# Fitting a minibinder to DpsA, side chain by side chain

A tyrosine stood out near the C-terminal end of the target, the DpsA protein. Its broad aromatic ring lay in a helical patch of valine, isoleucine and leucine, with charged and polar residues around the edges. The starting design was a helical minibinder of 76 residues modelled against that patch.

Target sequence, possibly a single domain of DpsA: MEPFLRGGLLTPIDDISVEAPASNEFNIFLHFVNVLEGIKTQIKNVHWASLKLPNRDKRGAHLYLDDFVEVVGDFQDTVAESATGITGISFDFNTVHGIAFNASSTAELMEYIKSKTIEFYNSLPTSAMYAGIKSETETFINNIVIYIYRFRLTE

Starting binder: SEEERREELRELLEEEIDDALAKPEALVEFMRELREDRHDEFLSVLTEVIEAVADDPDASEETRESAREVLRAASQ

Modelled complex:
Amino acid sequence: MEPFLRGGLLTPIDDISVEAPASNEFNIFLHFVNVLEGIKTQIKNVHWASLKLPNRDKRGAHLYLDDFVEVVGDFQDTVAESATGITGISFDFNTVHGIAFNASSTAELMEYIKSKTIEFYNSLPTSAMYAGIKSETETFINNIVIYIYRFRLTE
Amino acid sequence: SEEERREELRELLEEEIDDALAKPEALVEFMRELREDRHDEFLSVLTEVIEAVADDPDASEETRESAREVLRAASQ
């Protein structure tokens, strides 16, 4: 058995830290903040590369994606603030890098965003502590659907 | 709140509903996808907006009929 710190107590094997519940919850939020950072990046990639898209998708990518990236950024801020508010754990320097993915159409982009957001929503505990972020996430899901509507129905 | 979220969504959908009703087959398909994907709040509000158009005396008869047909088709 490996000795613990000199001058400390020998404790039973507790490889799973007691702090793991709060740290685990923070990591759910941190992961999703990184997912949203990658989403913002890919929104900009699709927006800037919009001339390579089919004509129908080209207009949506030109007109709406620049506004939508700000909606994503505002929600990302809410997720990060909720993470700290719920867990008491602060983000550290250099911990958000984004998770890359590929999407080469507004439909592929929006489906990825919707899927990841629903996954986050379903991962949240049911306690009253999470009611606020769940409500904000439902609002963001409506915003995703509004932009899908715009891409599909408004040329 | 849920009421605020619904009202914000309603206002946005009201601004764009005429454009959507000009493409009724696409709107029906979109509403069916909302149901399949369990976007119940969004579908509920969108349905209410279309119902209001169907009963709007200031809308053209063509627009009212388009709204009625969308409602009928999307319920199938």
């Amino acid at each position: 058995m490996e000795p613990f710190l000199r001058g400390g107590l020998l404790t039973p094997i507790d490889d799973i830290s007691v702090e793991a519940p709060a740290s685990n919850e923070f990591n759910i939020f941190l992961h999703f903040v990184n997912v949203l950072e990658g989403i913002k990046t890919q929104i900009k990639n699709v927006h800037w590369a919009s001339l390579k898209l089919p004509n129908r998708d080209k207009r949506g990518a030109h007109l709406y994606l620049d506004d939508f990236v700000e909606v994503v950024g505002d929600f990302q801020d809410t997720v990060a603030e909720s993470a700290t508010g719920i867990t008491g754990i602060s983000f550290d320097f250099n911990t958000v890098h984004g998770i890359a993915f590929n999407a080469s159409s507004t439909a592929e982009l929006m489906e990825y965003i919707k899927s990841k957001t629903i996954e986050f929503y379903n991962s949240l505990p049911t306690s009253a502590m999470y009611a606020g972020i769940k409500s904000e996430t439902e609002t963001f899901i409506n915003n995703i659907v509004i932009y899908i509507y715009r891409f599909r129905l408004t040329e | 709140s849920e009421e605020e979220r619904r009202e914000e969504l309603r206002e946005l959908l009201e601004e764009e509903i005429d454009d959507a009703l000009a493409k009724p087959e696409a709107l029906v398909e979109f509403m069916r996808e909302l149901r399949e994907d369990r976007h119940d709040e969004f579908l509920s509000v969108l349905t209410e907006v279309i119902e209001a158009v169907a009963d709007d005396p200031d809308a053209s008869e063509e627009t009212r009929e388009s709204a009625r047909e969308v409602l009928r088709a999307a319920s199938q």

Every structure and outcome here came from a computer prediction, with no experiment behind it.

The binder's first helix ran along the site. Its Arg5 formed a salt bridge with the target's Glu138, its Leu9 and Leu12 rested on the target's Ile146, and its Glu16 paired with the target's Arg150. Binder residues Glu16, Ala20 and Phe30 gathered around the tyrosine, Tyr149. From the second helix, Glu33 and Asp37 paired with the target's Arg152 and Lys114, while Phe42 in the third helix lay across the target's Asn142, Val145 and Ile146.

A script chose the replacements, all of them in the binder. Each candidate was built from the working design, meaning the best one so far, and compared with it.

## Candidate 1

With p.Arg5Pro + p.Ala26Val + p.Phe30His, predicted affinity decreased sharply. The binder could not be placed reliably, so its new contacts were unknown.

Arg5 had held the target's Ser135, Glu138 and Thr139, and proline lacks both its reach and its charge. In the second helix, Ala26 had only grazed the target's Leu153, while Phe30 had leaned on Tyr149, where histidine would offer a smaller, more polar ring. Any of these changes might have contributed. The starting binder remained the working design.

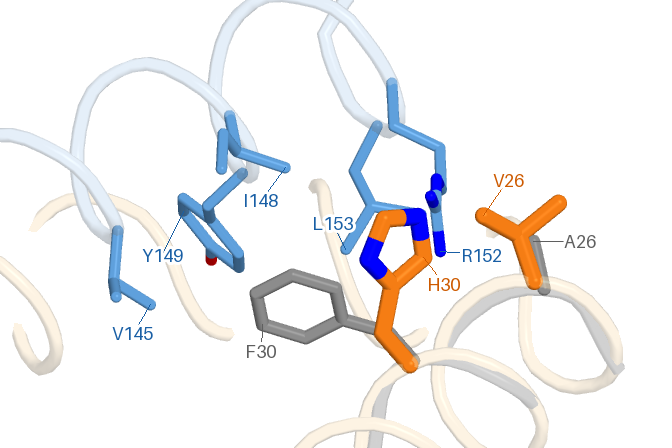
The replacements p.Phe30His and p.Ala26Val are overlaid on the earlier pose, with old side chains in gray, new ones in orange, and target residues including Tyr149 and Leu153 in blue. These views use one predicted model apiece and draw its polar contacts as dashes; the text goes by what most predictions agree on, which may be fewer bonds.

## Candidate 2

The combination p.Arg5Tyr + p.Phe30Trp + p.Phe42Met came out far behind in the prediction, with no dependable binding arrangement.

Tyrosine at binder position 5 could not reproduce the salt bridge to the target's Glu138. Tryptophan enlarged the ring that had met the target's Tyr149, and methionine put a flexible chain where a flat ring had covered Val145 and Ile146. Lost charge and altered shape were both plausible causes, and the candidate was dropped.

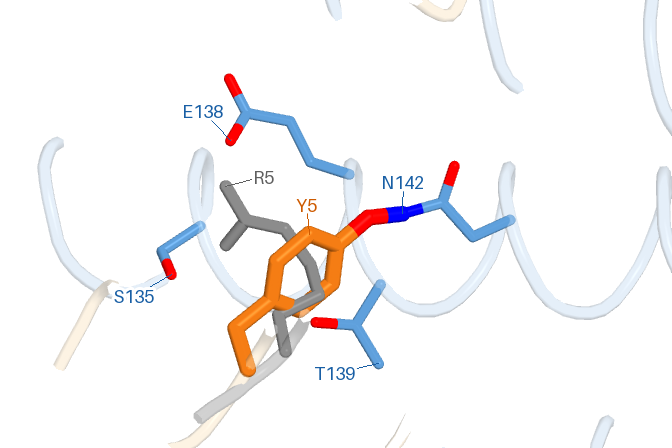
Here p.Arg5Tyr appears beside the target's Ser135, Glu138, Thr139 and Asn142.

## Candidate 3

After p.Leu9Ile + p.Glu16Pro + p.Leu27Pro, predicted affinity decreased steeply, and the binder's position became uncertain.

Leu9 had sat against the target's Ile146, Glu16 had engaged Tyr149 and Arg150, and Leu27 had brushed Leu153. Proline has no backbone amide hydrogen to donate within a helix, so placing one in each of the first two helices may have distorted the binding face. The milder change at position 9 could not be judged separately, and none was kept.

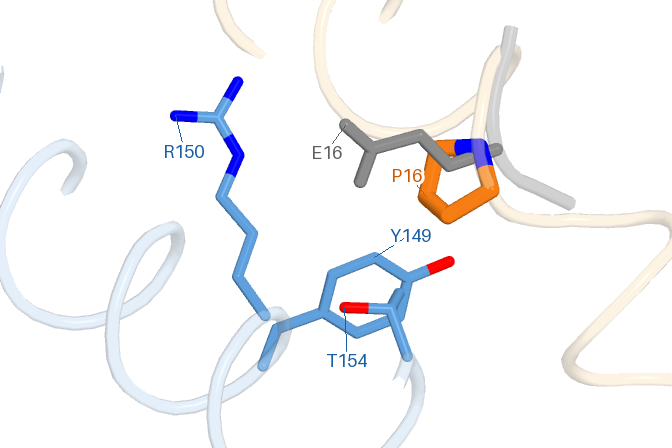
The replacement p.Glu16Pro is laid onto the earlier pose near the target's Tyr149, Arg150 and Thr154.

## Candidate 4

Next came p.Leu12His + p.Ala20Gly + p.His39Gly, which finished far behind in the prediction and was set aside. No trustworthy complex emerged.

Histidine brought polarity to a position that had faced the target's nonpolar Ile146. Glycine at position 20 removed the methyl group resting on the target's Tyr149. In the binder's loop, glycine at position 39 removed a side chain that had touched the target's Val145, from a residue hydrogen-bonded to Lys114. Thinner packing and a looser backbone may both have mattered.

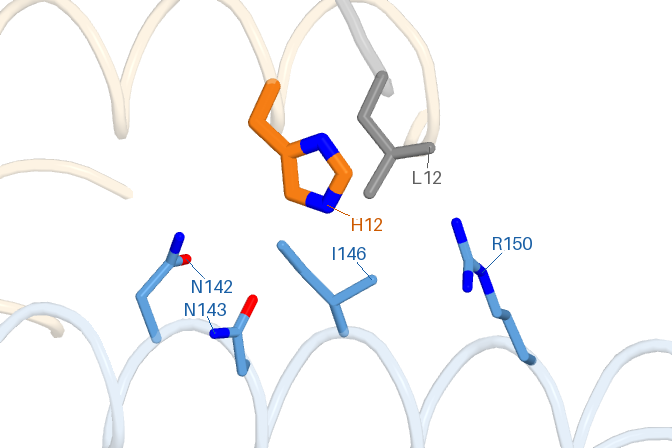
The target's Asn142, Asn143, Ile146 and Arg150 are drawn around p.Leu12His.

## Candidate 5

For p.Arg5Met + p.Leu9Pro + p.Phe42His, the result was a large decrease in predicted affinity, without a settled placement on the target.

Methionine kept much of arginine's length but none of its attraction to the target's Glu138. Proline interrupted the first helix where Leu9 had met the target's Ile146, and histidine made position 42 more polar beside the same patch. Each was a possible liability, and the working design stood.

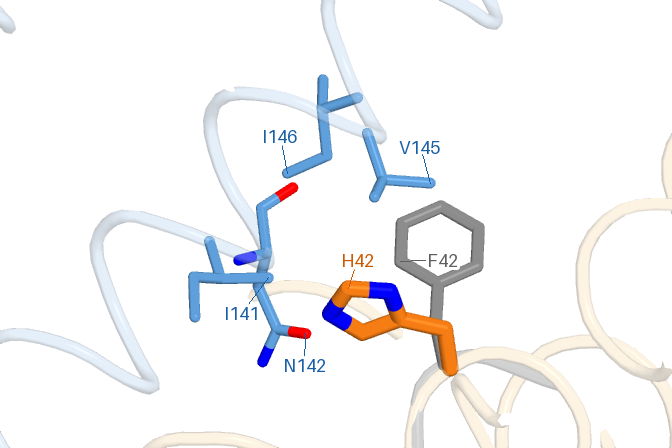
Superimposed on the earlier pose, p.Phe42His is shown with the target's Ile141, Asn142, Val145 and Ile146.

## Candidate 6

The single replacement p.Glu41Met left predicted affinity essentially unchanged.

Glu41, in the third helix, had hydrogen-bonded to the target's Asn142, which methionine only skimmed. The binder's Phe42 also lost touch with that asparagine. Meanwhile, its Lys23 gained a hydrogen bond to the backbone of the target's Glu155, and its Phe30 reached Ile148. Either the original hydrogen bond was worth little or the gains offset it. Methionine was not carried forward.

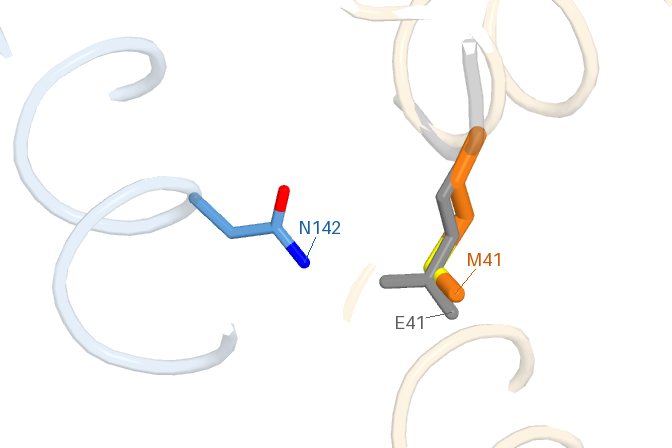
This view shows p.Glu41Met next to the target's Asn142.

## Candidate 7

Combining p.Leu12Arg + p.Glu33Arg + p.Phe42Asn put the candidate far behind in the prediction, and its docking was unresolved.

Glu33 had formed a salt bridge with the target's Arg152, so reversing its charge risked repulsion. The other replacements put a charged group and a polar amide where nonpolar side chains had covered the target's Ile146. Such groups are costly to pull out of water without a partner, which may have added to the loss. All were discarded.

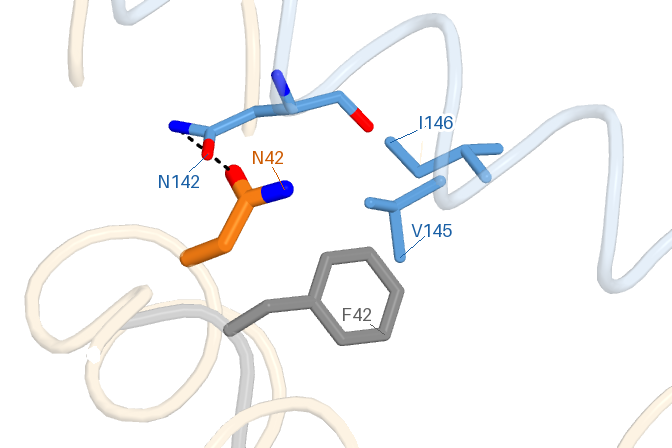
The replacement p.Phe42Asn is shown with the target's Asn142, Val145 and Ile146.

## Candidate 8

With p.Leu12His + p.Glu41Tyr + p.Phe42Leu, predicted affinity decreased greatly, leaving the working design as it was.

Histidine again replaced a leucine facing the target's Ile146. In the third helix, a bulky ring replaced the glutamate that had bonded to the target's Asn142, and the neighbouring phenylalanine became smaller while staying nonpolar. The modelled complex was too uncertain to show which change mattered.

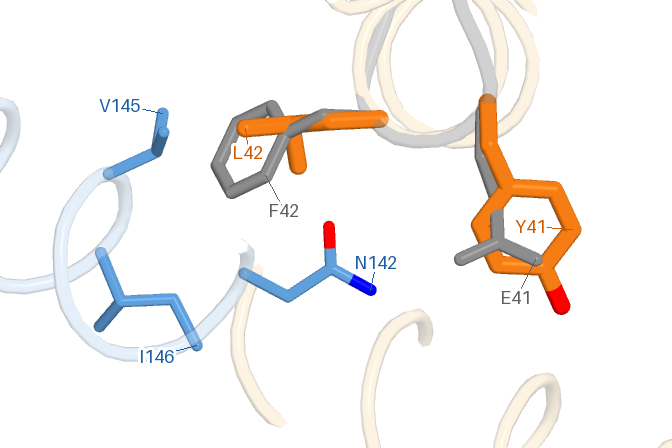
Both p.Phe42Leu and p.Glu41Tyr are overlaid on the earlier pose by the target's Asn142, Val145 and Ile146.

## Candidate 9

The set p.Leu12Ala + p.Arg38Gly + p.Ala73Glu came out ahead in the prediction and became the working design.

Alanine at position 12 made only faint contact with the target's Ile146, where leucine had rested fully, and the binder's Arg5 lost its hydrogen bond to Ser135. Position 38, in a loop, and position 73, in the fourth helix, had no consistent contact with the target before or after.

The contacts did not explain the gain. Alanine suits helices and glycine can ease a tight turn, so the binder's own shape may have benefited, but no single replacement could be credited.

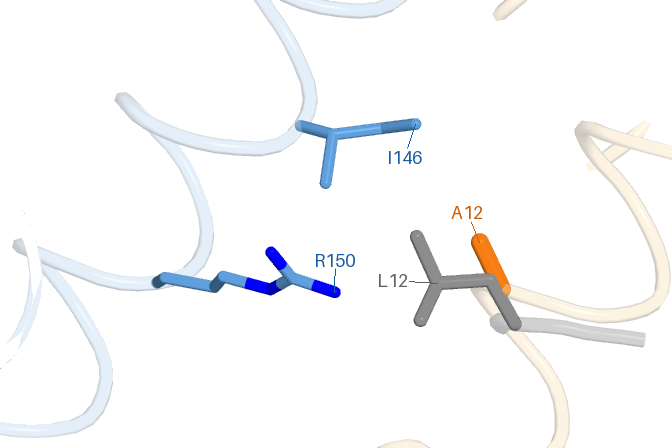
The target's Ile146 and Arg150 appear alongside p.Leu12Ala.

## Candidate 10

On its own, p.His39Leu increased predicted affinity, and it was carried forward.

The loop histidine had hydrogen-bonded to the target's Lys114 and pressed against both Lys114 and Val145. Leucine gave up that bond and only lightly touched the target's Ile141 and Val145. Along the binder's first helix, Ala12 settled onto the target's Ile146, Leu13 gained a backbone hydrogen bond to Tyr149, and Glu16 met Thr154. The binder's Lys23 lost its bond to the backbone of Leu153.

Here the gain belonged to one replacement. A nonpolar residue may have suited this edge of the hydrophobic patch, or it may have let the first helix seat better.

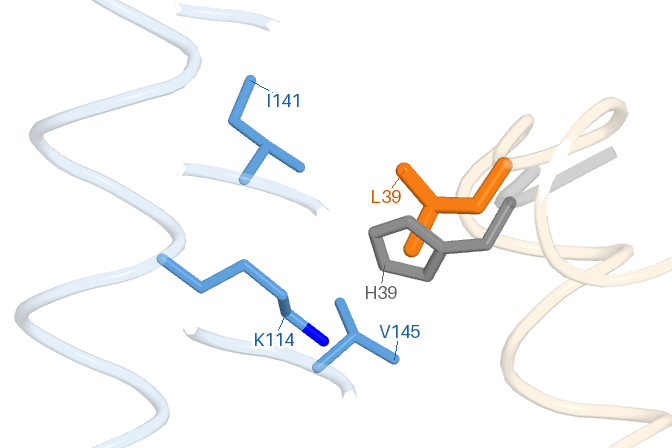
Here p.His39Leu is drawn with the target's Lys114, Ile141 and Val145.

## Candidate 11

The lone replacement p.Arg5Phe brought a large decrease in predicted affinity and was not retained.

Arginine had lain along the target's Glu138 and Thr139, pairing its charge with the glutamate. Phenylalanine contacted Thr139 and Asn142 instead and could form no salt bridge. Farther along the helix, the binder's Glu16 also lost its bridge to the target's Arg150. A nonpolar ring seemed poorly matched to this polar end of the site, though the distant loss may have shared in the effect.

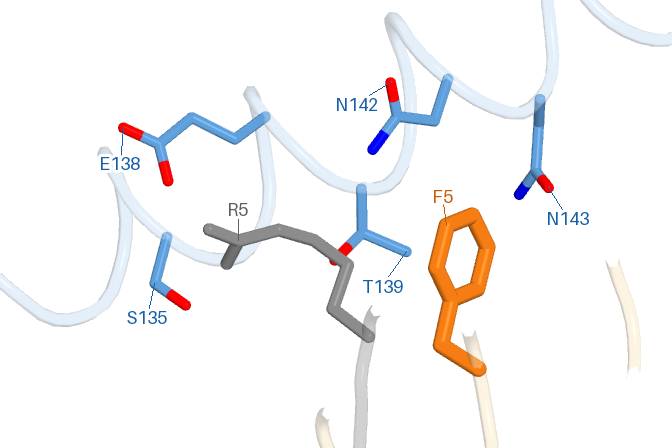
The replacement p.Arg5Phe is shown among the target's Ser135, Glu138, Thr139, Asn142 and Asn143.

## Candidate 12

Carrying p.Leu27Ala + p.Leu34Pro + p.Phe42Leu, this candidate fell far behind in the prediction and had no reliable orientation on the target.

Leu27 and Leu34 had made only glancing contact with the target's Leu153 and Val145, respectively, but both belonged to the second helix. Shrinking one and turning the other into proline may have unsettled the fold. Leucine at position 42 also reshaped the surface facing the target's Val145 and Ile146, with an effect that could not be separated. None was adopted.

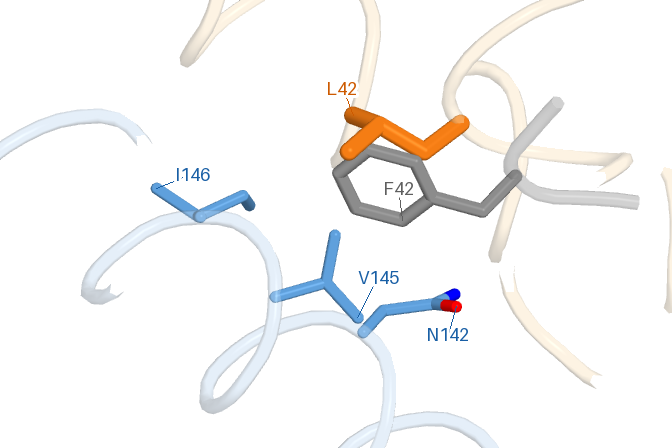
This close-up shows p.Phe42Leu and the target's Asn142, Val145 and Ile146.

## Candidate 13

With p.Glu8Tyr, the candidate came out about level in the prediction.

Glu8, in the first helix, had lacked a steady partner. Tyrosine hydrogen-bonded to the target's Asn143 and lay against Ile146, while the binder's Leu9 reached Asn142. However, the binder's Arg5 let go of Glu138 and Thr139, salt bridge included. One foothold appeared to have been traded for another, and the working design kept Glu8.

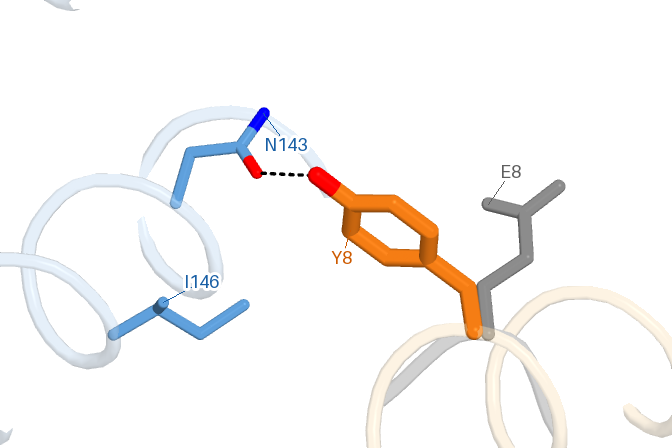
The target's Asn143 and Ile146 are shown beside p.Glu8Tyr.

## Candidate 14

Together, p.Glu8Tyr + p.Leu13Phe + p.Glu16His decreased predicted affinity by a wide margin, so they were dropped.

Tyr8 again met the target's Asn143 and Ile146, and Phe13 preserved leucine's packing and backbone hydrogen bond with Tyr149. His16 still touched the target's Thr154 but lacked the salt bridge to Arg150. Elsewhere, the binder's Asp19, Phe30 and Phe42 parted from Thr154, Val145 and Ile146, respectively, although Phe42 picked up Ile141. The missing charge pair, a shift caused by bulkier side chains, or both could have been responsible.

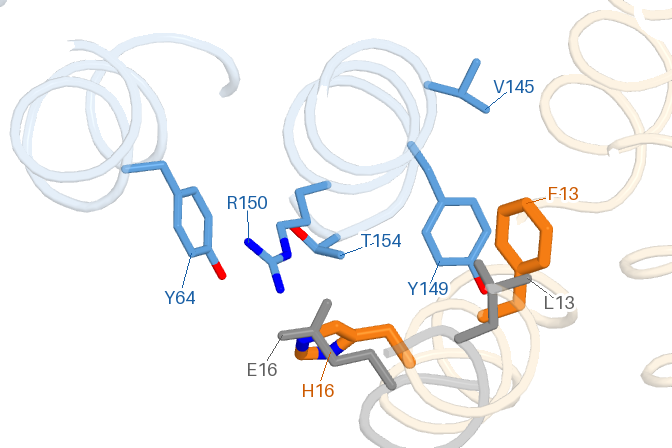
Both p.Glu16His and p.Leu13Phe appear with target residues including Tyr149, Arg150 and Thr154.

## Candidate 15

The trio p.Arg5Glu + p.Leu13Tyr + p.Asp19Gly landed far behind in the prediction, with no credible placement.

Glutamate at position 5 put a negative charge where arginine had paired with the target's Glu138, making repulsion a reasonable suspect. But tyrosine also added bulk where Leu13 had met the target's Tyr149, and glycine removed a side chain that had touched Thr154 while possibly loosening the first helix. The working design was retained.

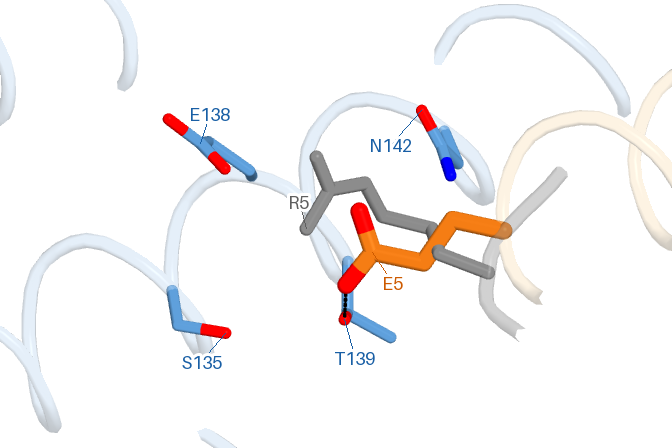
Here p.Arg5Glu is pictured with the target's Ser135, Glu138, Thr139 and Asn142.

## Candidate 16

After p.Glu65Ala, predicted affinity held roughly steady.

This position lay in the fourth helix, and neither side chain made lasting contact with the target. Removing a charge away from the interface apparently mattered little, and the replacement was not kept.

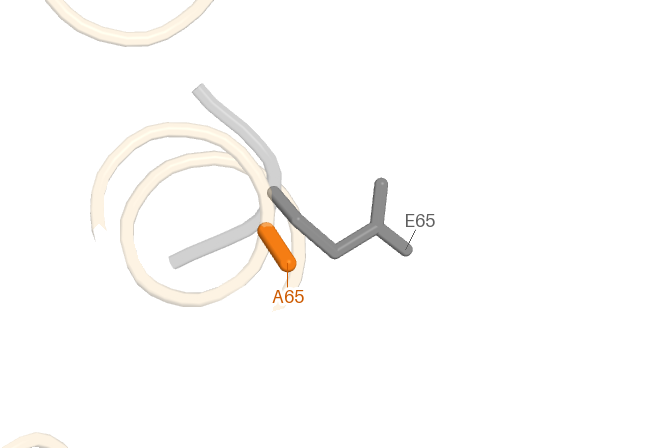
The replacement p.Glu65Ala is shown with no target residue near enough to draw.

## Candidate 17

With p.Glu16Asn + p.Glu33Tyr + p.Phe42Ala, predicted affinity increased, and all three entered the working design.

Glu33 had paired with the target's Arg152 but had also sat near the like charge of Glu111. Tyrosine hydrogen-bonded to the target's Glu111 and Lys114 and nestled against both, as well as Ile148 and Arg152. A neutral ring tipped with a hydroxyl plausibly suited this mixture of charges and nonpolar surface.

Asn16 kept contact with the target's Thr154 and gave up the bridge to Arg150. Ala42 touched only Val145, while the binder's Arg5 and Leu9 gained contact with Asn142 and its Leu34 closed onto Val145. Removing the large ring may have let neighbours approach, though the share of each replacement remained unknown.

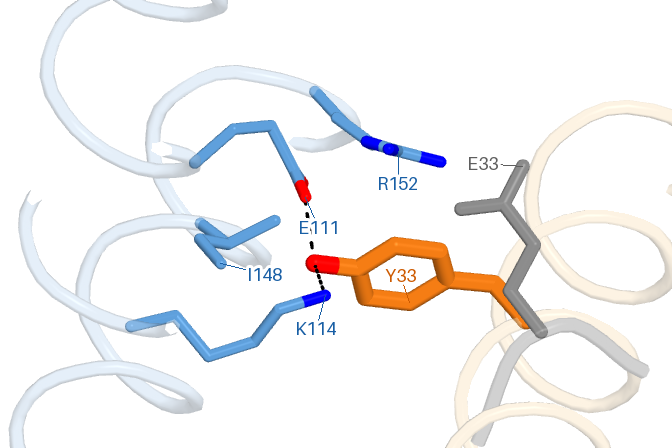
The target's Glu111, Lys114, Ile148 and Arg152 are drawn around p.Glu33Tyr.

## The final design

Candidate 17 was the best overall and came out far ahead of the starting binder in the prediction. It carried p.Leu12Ala + p.Glu16Asn + p.Glu33Tyr + p.Arg38Gly + p.His39Leu + p.Phe42Ala + p.Ala73Glu, and its interface was modelled with confidence.

Final binder: SEEERREELREALEENIDDALAKPEALVEFMRYLREDGLDEALSVLTEVIEAVADDPDASEETRESAREVLREASQ

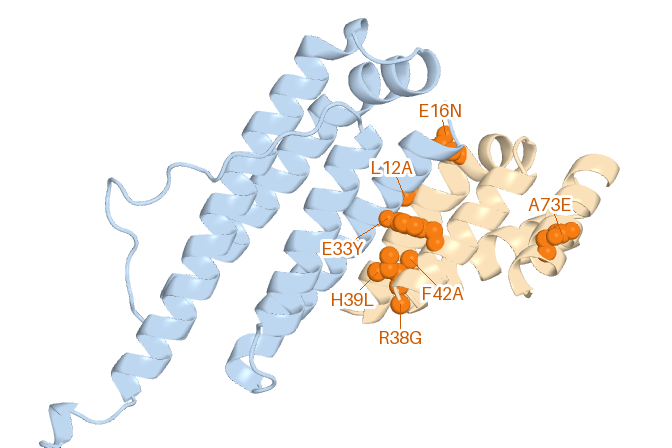
The whole final complex is shown with the target in pale blue, the binder in pale orange, and side chains that differ from the start as orange spheres.

## What DpsA wanted from a binder

The predictions favored a nonpolar centre. Binder residues Leu9 and Ala12 covered the target's Ile146, Leu13, Ala20 and Phe30 surrounded Tyr149, and Leu34 and Ala42 met Val145. Bulk was not always needed, since alanine served at positions 12 and 42, although both arrived with other replacements. At loop position 39, leucine was favored over histidine in a direct comparison.

Around the rim, the predictions favored side chains matched to the local charges: Arg5 by the target's Glu138, Asp37 by Lys114, and, as part of a combination, Tyr33 between Glu111, Lys114 and Arg152. Glutamate at position 16 was not essential, and in the final model the binder's Glu15 paired with the target's Arg150.

The predictions argued against replacing Arg5, since every candidate that did so fell far behind, though only phenylalanine was tested alone. They also disfavored combinations with proline in the contacting helices, charge reversals at salt bridges, or polar side chains at positions 12, 30 and 42, which faced the target's hydrophobic patch.